Mutating a nanobody against a Lysobacter pythonis DUF2894 protein

The target was the DUF2894 domain-containing protein from Lysobacter pythonis, possibly a single domain of it.

Target sequence: MAVDPPGPTSQLLAALRGEMVRKVERTGNPRKAGKARTVALGHDRQALRNELTEIARQADLADEGSQRMARRRMVRAMLLWEFGPELREHAEWRPMLEAITQALEGSPLHLAAFSLLIDKLRKQD

Starting nanobody, numbered sequentially rather than by an antibody scheme: QVQLVESGGGVVQAGGSLRLSCAASGSISSILSMAWYRQAPGNVRRLVAAISRGGYHTNYEDSVRGRFTISRDNAENTVSLQMNSLKPEDTAIYYCNVRFFDIASAAFGESWGQGTQVTVSS

A model of the two together, with the target as the first chain:
């Protein structure tokens, strides 16, 4: 099976994971054991893609407020996919969502990844 | 910081059962998900089972589906793995894993236990 190059969704998910890595050291050395680690809860990638597509189609590309909302909704969808929908019941859910969204928006590379994702998803029939 | 202590490993005959437990301590209110991984000699560490913070969403490696059950006890901040119908290919070191968000540093994190050996004899 051919392995597709990472798409914009995968790039944003990797960025989320990159914000995690710097704090924590582990026994068992996950890097040493290779990278054949499956995503724990978020394995239905088509469902995530469908939701991101709807968000992208609803965005008004001429309105910065609409684009900010789309990015926040995309981060929300990625987090709920990654950790399960009951994450919304976490007491710190809203601060977490806001902090992560703002961190990604503060990076020109990640802003470009959002724009590319929106463009790609809007082009697909 | 979240610290993890596994227990319940051991030696068992094929067809037998074991129950692994993992107790979390420290900044446990920040935990987002918990999981068990395993690593057989010469192989990469692989997901066995994962469970969401609320306990309602689980994921299992195909080879253990129907035989293993992951569960979470919110009151004791533990995750357990009930392993039934054990096979020699289940022999591995089993590691507890948590993923968390540390609001003070505004960052995600991950913690692993030290591992517990499970050996299934023919």

All structures and binding outcomes here were computed, and no measured affinity supports them.

1. Y56R in CDR2 was predicted to boost binding over the starting design and became the template. Tyr56 had offered only a backbone hydrogen bond to target Glu86. Arg56 kept that bond, lay against Glu86 and added a salt bridge to target Glu89. The pose shifted, giving binder Gly55 a backbone hydrogen bond to Glu86 and loosening binder Ala50 from target Leu41. A positive side chain probably suited this acidic patch.

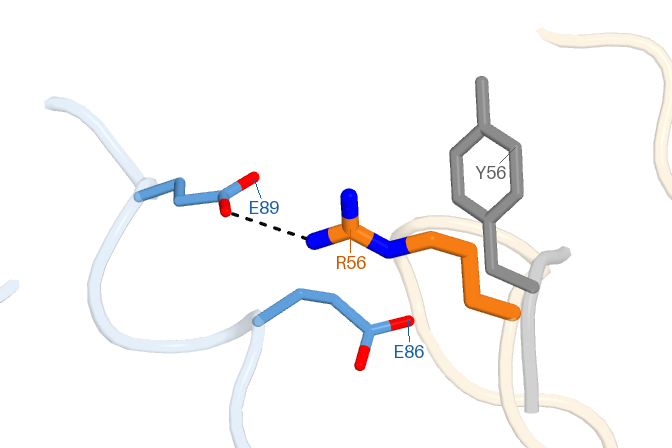
Y56R beside target Glu86 and Glu89, with the old side chain gray, the new one orange and target residues blue. The close-ups each come from a single predicted structure, whose polar contacts are dashed; only those that persist from model to model count as bonds in the text.

2. L32I in CDR1 made a far poorer predicted binder and was dropped. Leu32 had rested against target Phe83 and Met96, whereas the mutant could not be placed reliably. Isoleucine is just as hydrophobic but branches closer to the backbone, so shape was the likely problem.

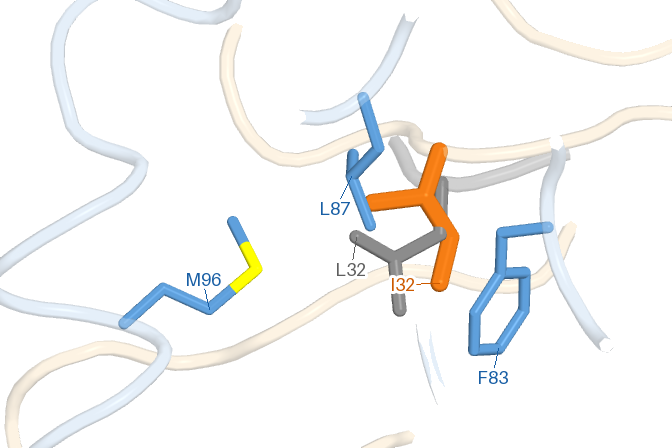
L32I overlaid on the template's pose, with target Phe83, Leu87 and Met96.

3. I51V/R99G/F101I was predicted to diminish binding sharply, and the template stayed. Ile51 in CDR2 had only grazed target Leu41. In CDR3, Arg99 had formed a salt bridge with target Glu82 and touched Phe83, while Phe101 had covered target Met96, Ala99 and Ile100. Shrinking both CDR3 side chains may have removed too much packing, but no dependable pose emerged and the mutations were not separated.

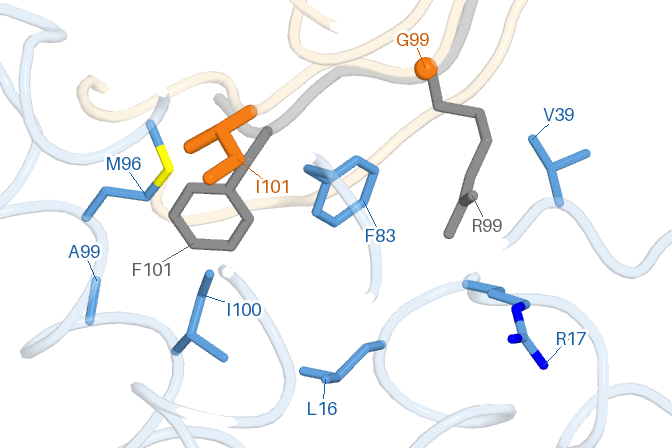
R99G/F101I overlaid on the template's pose, near target Arg17, Phe83, Met96 and Ile100.

4. R53F in CDR2 gave a poorer predicted binder and was set aside. Arg53 had leaned on target His90, but Phe53 found no lasting partner in a shifted pose. Binder Phe108 gained contact with target Leu79. However, binder His57 lost its hydrogen bond to target Glu86, and binder Thr58 and Asn59 let go of target His43. These CDR2 losses probably outweighed the gain.

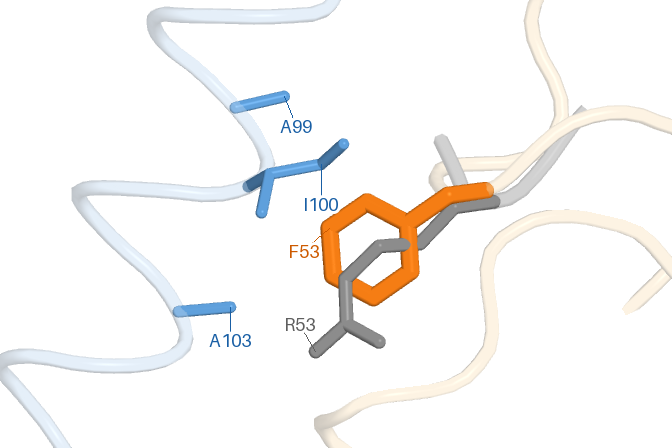
R53F with the template overlaid on the mutant's pose, showing target Ala99, Ile100 and Ala103.

5. L32K/R53W/F101T greatly diminished predicted binding and was rejected. Binder Leu32 and Phe101 had shared the hydrophobic surface around target Met96, and binder Arg53 had met target His90. No convincing complex was modelled. Putting a charge and a small polar group on that surface was plausibly costly, although the tryptophan could also have contributed.

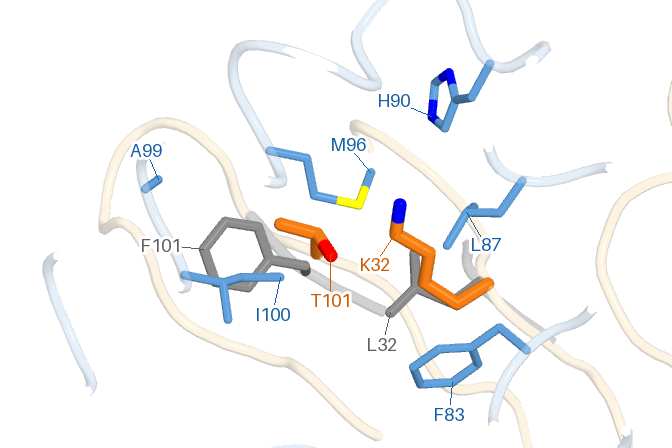
L32K/F101T overlaid on the template's pose, with target Phe83, His90, Met96 and Ile100.

6. R53K/G55V/R99S was a much poorer predicted binder, leaving the template unchanged. The mutant's placement was uncertain. Serine would be too short and uncharged to replace binder Arg99 at target Glu82 and Phe83. Valine may also have strained the CDR2 turn, where the Gly55 backbone had bonded to target Glu86. The effect of lysine near target His90 could not be singled out.

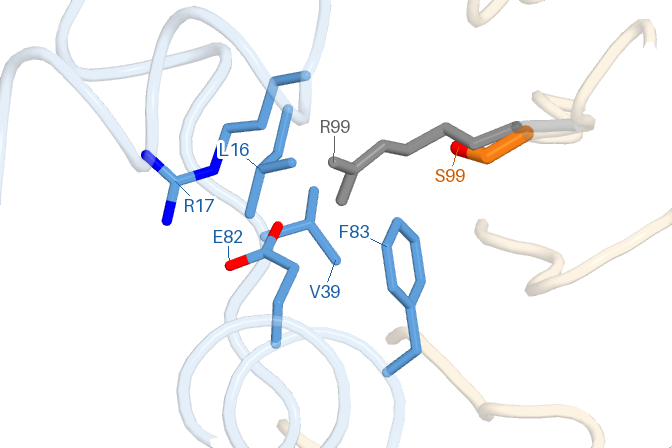
R99S overlaid on the template's pose, with target Arg17, Val39, Glu82 and Phe83.

7. F108I in CDR3 was predicted to diminish binding greatly and was discarded. Phe108 had nestled among target Leu16, Phe83 and Ile100, and the mutant had no trustworthy pose. Hydrophobicity alone was apparently insufficient, perhaps because a shorter, beta-branched side chain fitted this site badly.

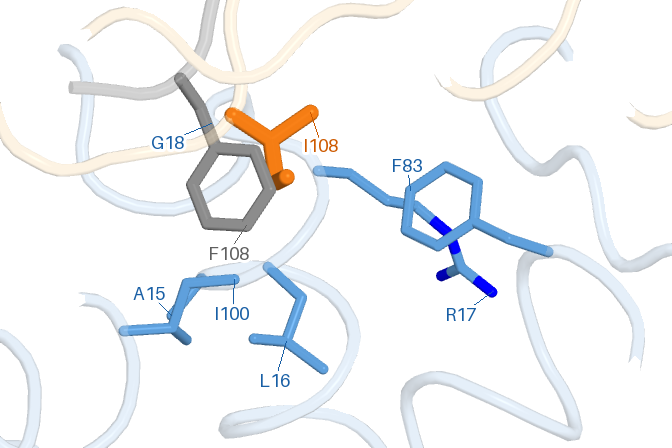
F108I overlaid on the template's pose, with target Leu16, Phe83 and Ile100.

8. L32D/S33K/F108W yielded a far poorer predicted binder and was not kept. Aspartate brought a charge to where binder Leu32 had met target Phe83 and Met96. Lysine replaced a small serine that had skimmed target Leu41 and Phe83, and tryptophan enlarged the ring facing target Ile100. Any of these could have disturbed the packing, and there was no reliable structure to distinguish them.

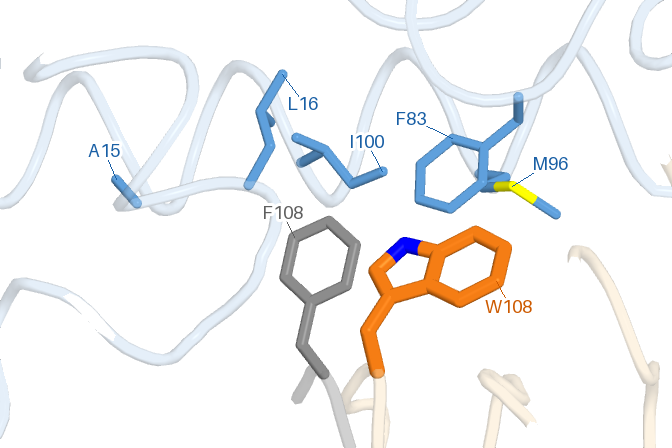
F108W overlaid on the template's pose, with target Leu16, Phe83, Met96 and Ile100.

9. A50G/R53E/G54R, all in CDR2, diminished predicted binding, so the template stood. Ala50 had brushed target Leu41, Arg53 had contacted target His90, and the Gly54 backbone had bonded to target Glu86. The new pose was doubtful. Glu53 may have been repelled by the nearby target glutamates, or the turn may have needed glycine's flexibility at position 54.

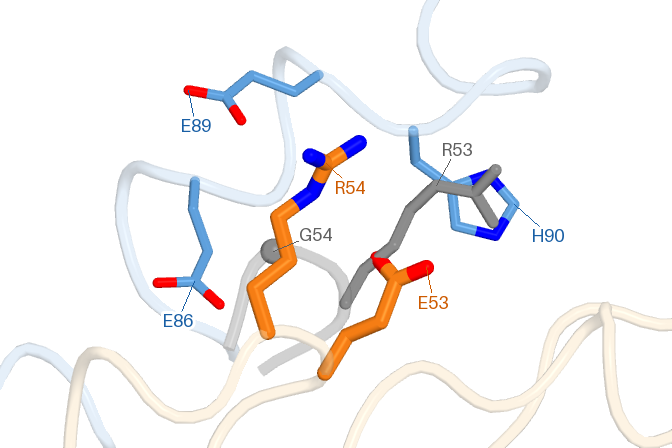
R53E/G54R with target Glu86, Glu89 and His90.

10. L32W/S33T/I103L was a much poorer predicted binder and was abandoned. In the template, Leu32 and Ile103 had both touched target Met96, with Ile103 also reaching target Glu92 and Ser33 lying near target Phe83. Tryptophan may have crowded this surface, but the mutant lacked a credible pose and the two milder mutations could not be excluded as causes.

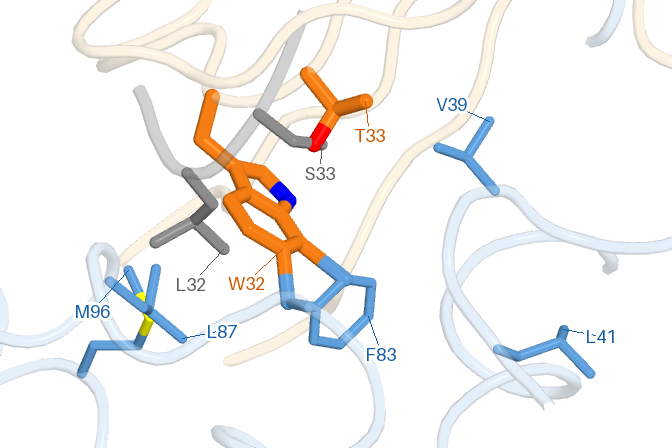
L32W/S33T with target Leu41, Phe83, Leu87 and Met96.

11. R53F/A106K/F108L was predicted to boost binding, and all three mutations entered the template. Phe53 spread across target Glu86, Leu87, Glu89 and His90, where arginine had reached only His90. In CDR3, Lys106 met target Ala99, whereas alanine had lacked a stable contact. Leu108 kept the old ring's contacts with target Leu16, Phe83 and Ile100. Binder Ile31 and Leu32 also engaged target His90, although CDR2 lost its hold on target His43 and binder Ile103 left target Met96. Since R53F alone had been unfavorable, the gain seemed to depend on one or both CDR3 mutations.

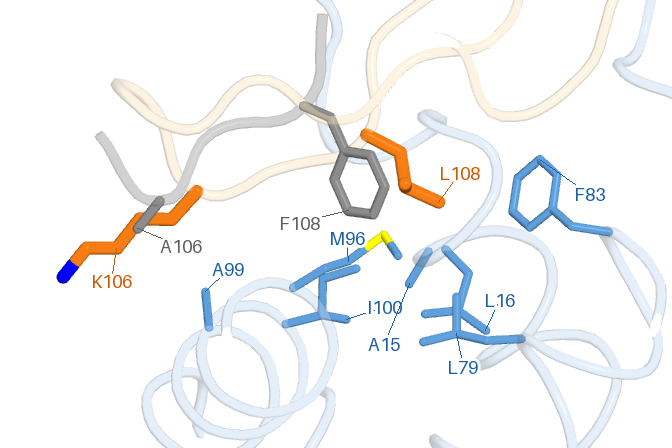
A106K/F108L with target Leu16, Phe83, Ala99 and Ile100.

12. H57Y/R99K/G109R produced a better predicted binder and replaced the template. In CDR2, Tyr57 gave up histidine's hydrogen bond to target Glu86 but lay against target Leu41, Pro85 and Glu86. In CDR3, Lys99 retained target Phe83 while losing Thr38 and the Glu82 salt bridge, which was therefore dispensable here. Binder Arg109, like the glycine before it, had no consistent partner. Framework Tyr37 gained packing against target Arg37, and binder Ala50 and Asn59 picked up target Val39. Broader contact with this target loop may explain the gain, though no mutation was tested alone.

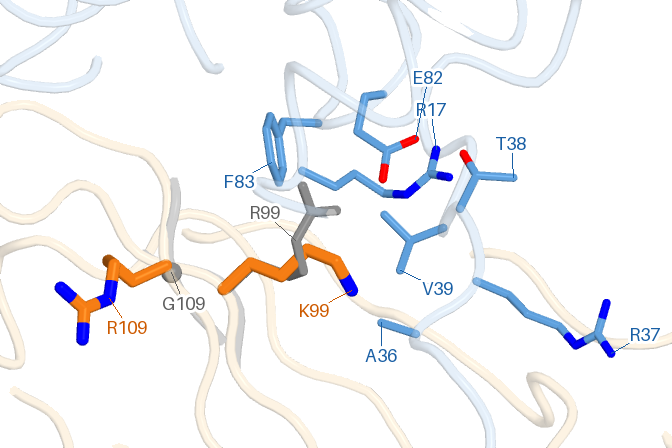
R99K/G109R with target Arg37, Thr38, Val39, Glu82 and Phe83.

13. L32M was predicted to diminish binding and was not adopted. Met32 kept leucine's contacts with target Phe83, His90 and Met96 and added Leu87. Other contacts appeared too, but binder Tyr57 left target Leu41, and binder Asn59 lost its hydrogen bond to the backbone of target Val39. The local contacts did not explain the result, so these remote losses may have mattered.

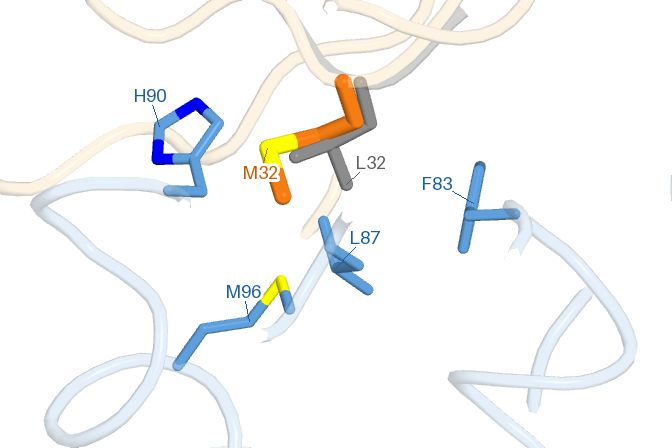
L32M with target Phe83, Leu87, His90 and Met96.

14. L32I/D102S/A107S was a poorer predicted binder, and the template was retained. Ile32 exchanged target Met96 for Leu87, while CDR3 positions 102 and 107 had no persistent contacts before or after. Binder Ser33 slipped off target Phe83, and binder Tyr37 off target Arg37. The earlier single mutant made L32I the likeliest cause, without clearing the serines.

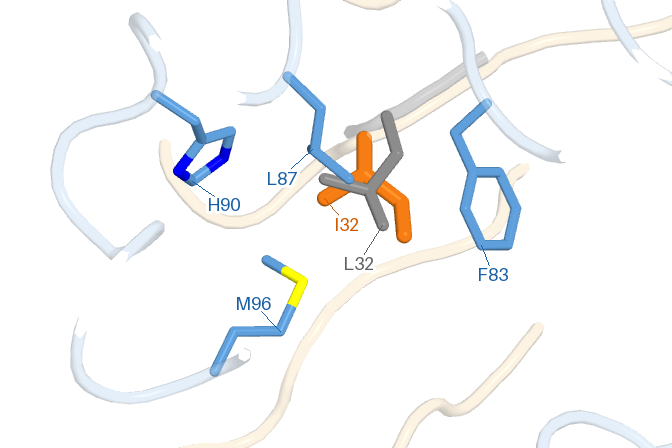
L32I with target Phe83, Leu87, His90 and Met96.

15. S52G/R56H/T58I in CDR2 diminished predicted binding and was not carried forward. Gly52 lost serine's hydrogen bond to target Glu86. His56 hydrogen-bonded to Glu86 but lacked arginine's salt bridges to it and to target Glu89, and Ile58 lost the backbone bond to target His43. The pose shifted, and binder Ile31 and Leu32 left target His90. New bonds to the backbone of target Trp81 and Phe83 apparently failed to compensate.

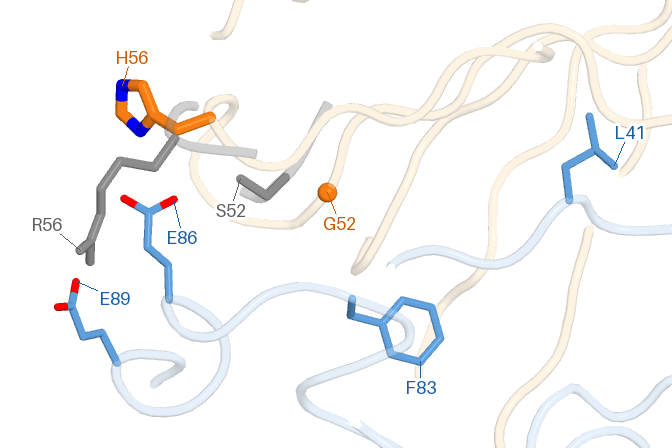
S52G/R56H with target Leu41, Phe83, Glu86 and Glu89.

The best design was mutant 12, a far better predicted binder than the starting nanobody, with a confidently modelled interface. It carried R53F/Y56R/H57Y/R99K/A106K/F108L/G109R.

Final sequence: QVQLVESGGGVVQAGGSLRLSCAASGSISSILSMAWYRQAPGNVRRLVAAISFGGRYTNYEDSVRGRFTISRDNAENTVSLQMNSLKPEDTAIYYCNVKFFDIASKALRESWGQGTQVTVSS

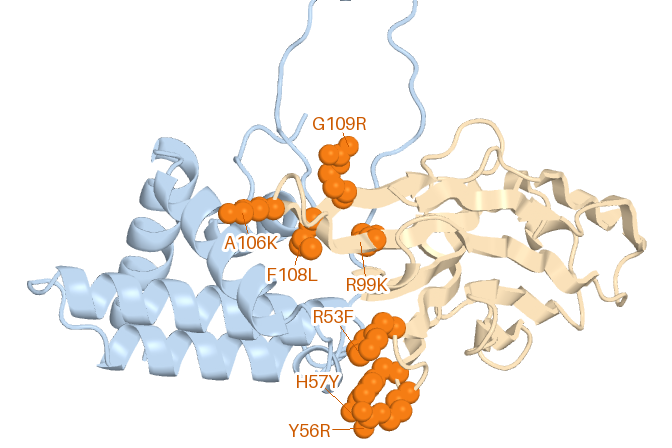
The final complex, with the target pale blue, the binder pale orange and the side chains that differ from the start as orange spheres.

The predictions favored well-shaped hydrophobic cover for target Phe83, Met96, Ala99 and Ile100. On the binder, that meant leucine at 32, phenylalanine at 101, and leucine or phenylalanine at 108. Every mutant that replaced Leu32 fared worse, and isoleucine alone was very costly at either 32 or 108. Position 99 accepted the long, positive arginine or lysine, while glycine and serine appeared only in unfavorable combinations.

At target Glu86 and Glu89, the predictions favored a CDR2 with Arg56 for charge pairing and with Ser52, Gly54 and Gly55 for hydrogen bonds. Binder Phe53 and Tyr57 extended the packing toward target His90 and Leu41, although both succeeded only alongside other mutations. The predictions argued against charge or extra bulk at binder position 32, smaller residues at 99 and 101, and loss of the CDR2 glycines or Arg56, with most of that evidence coming from combined mutations.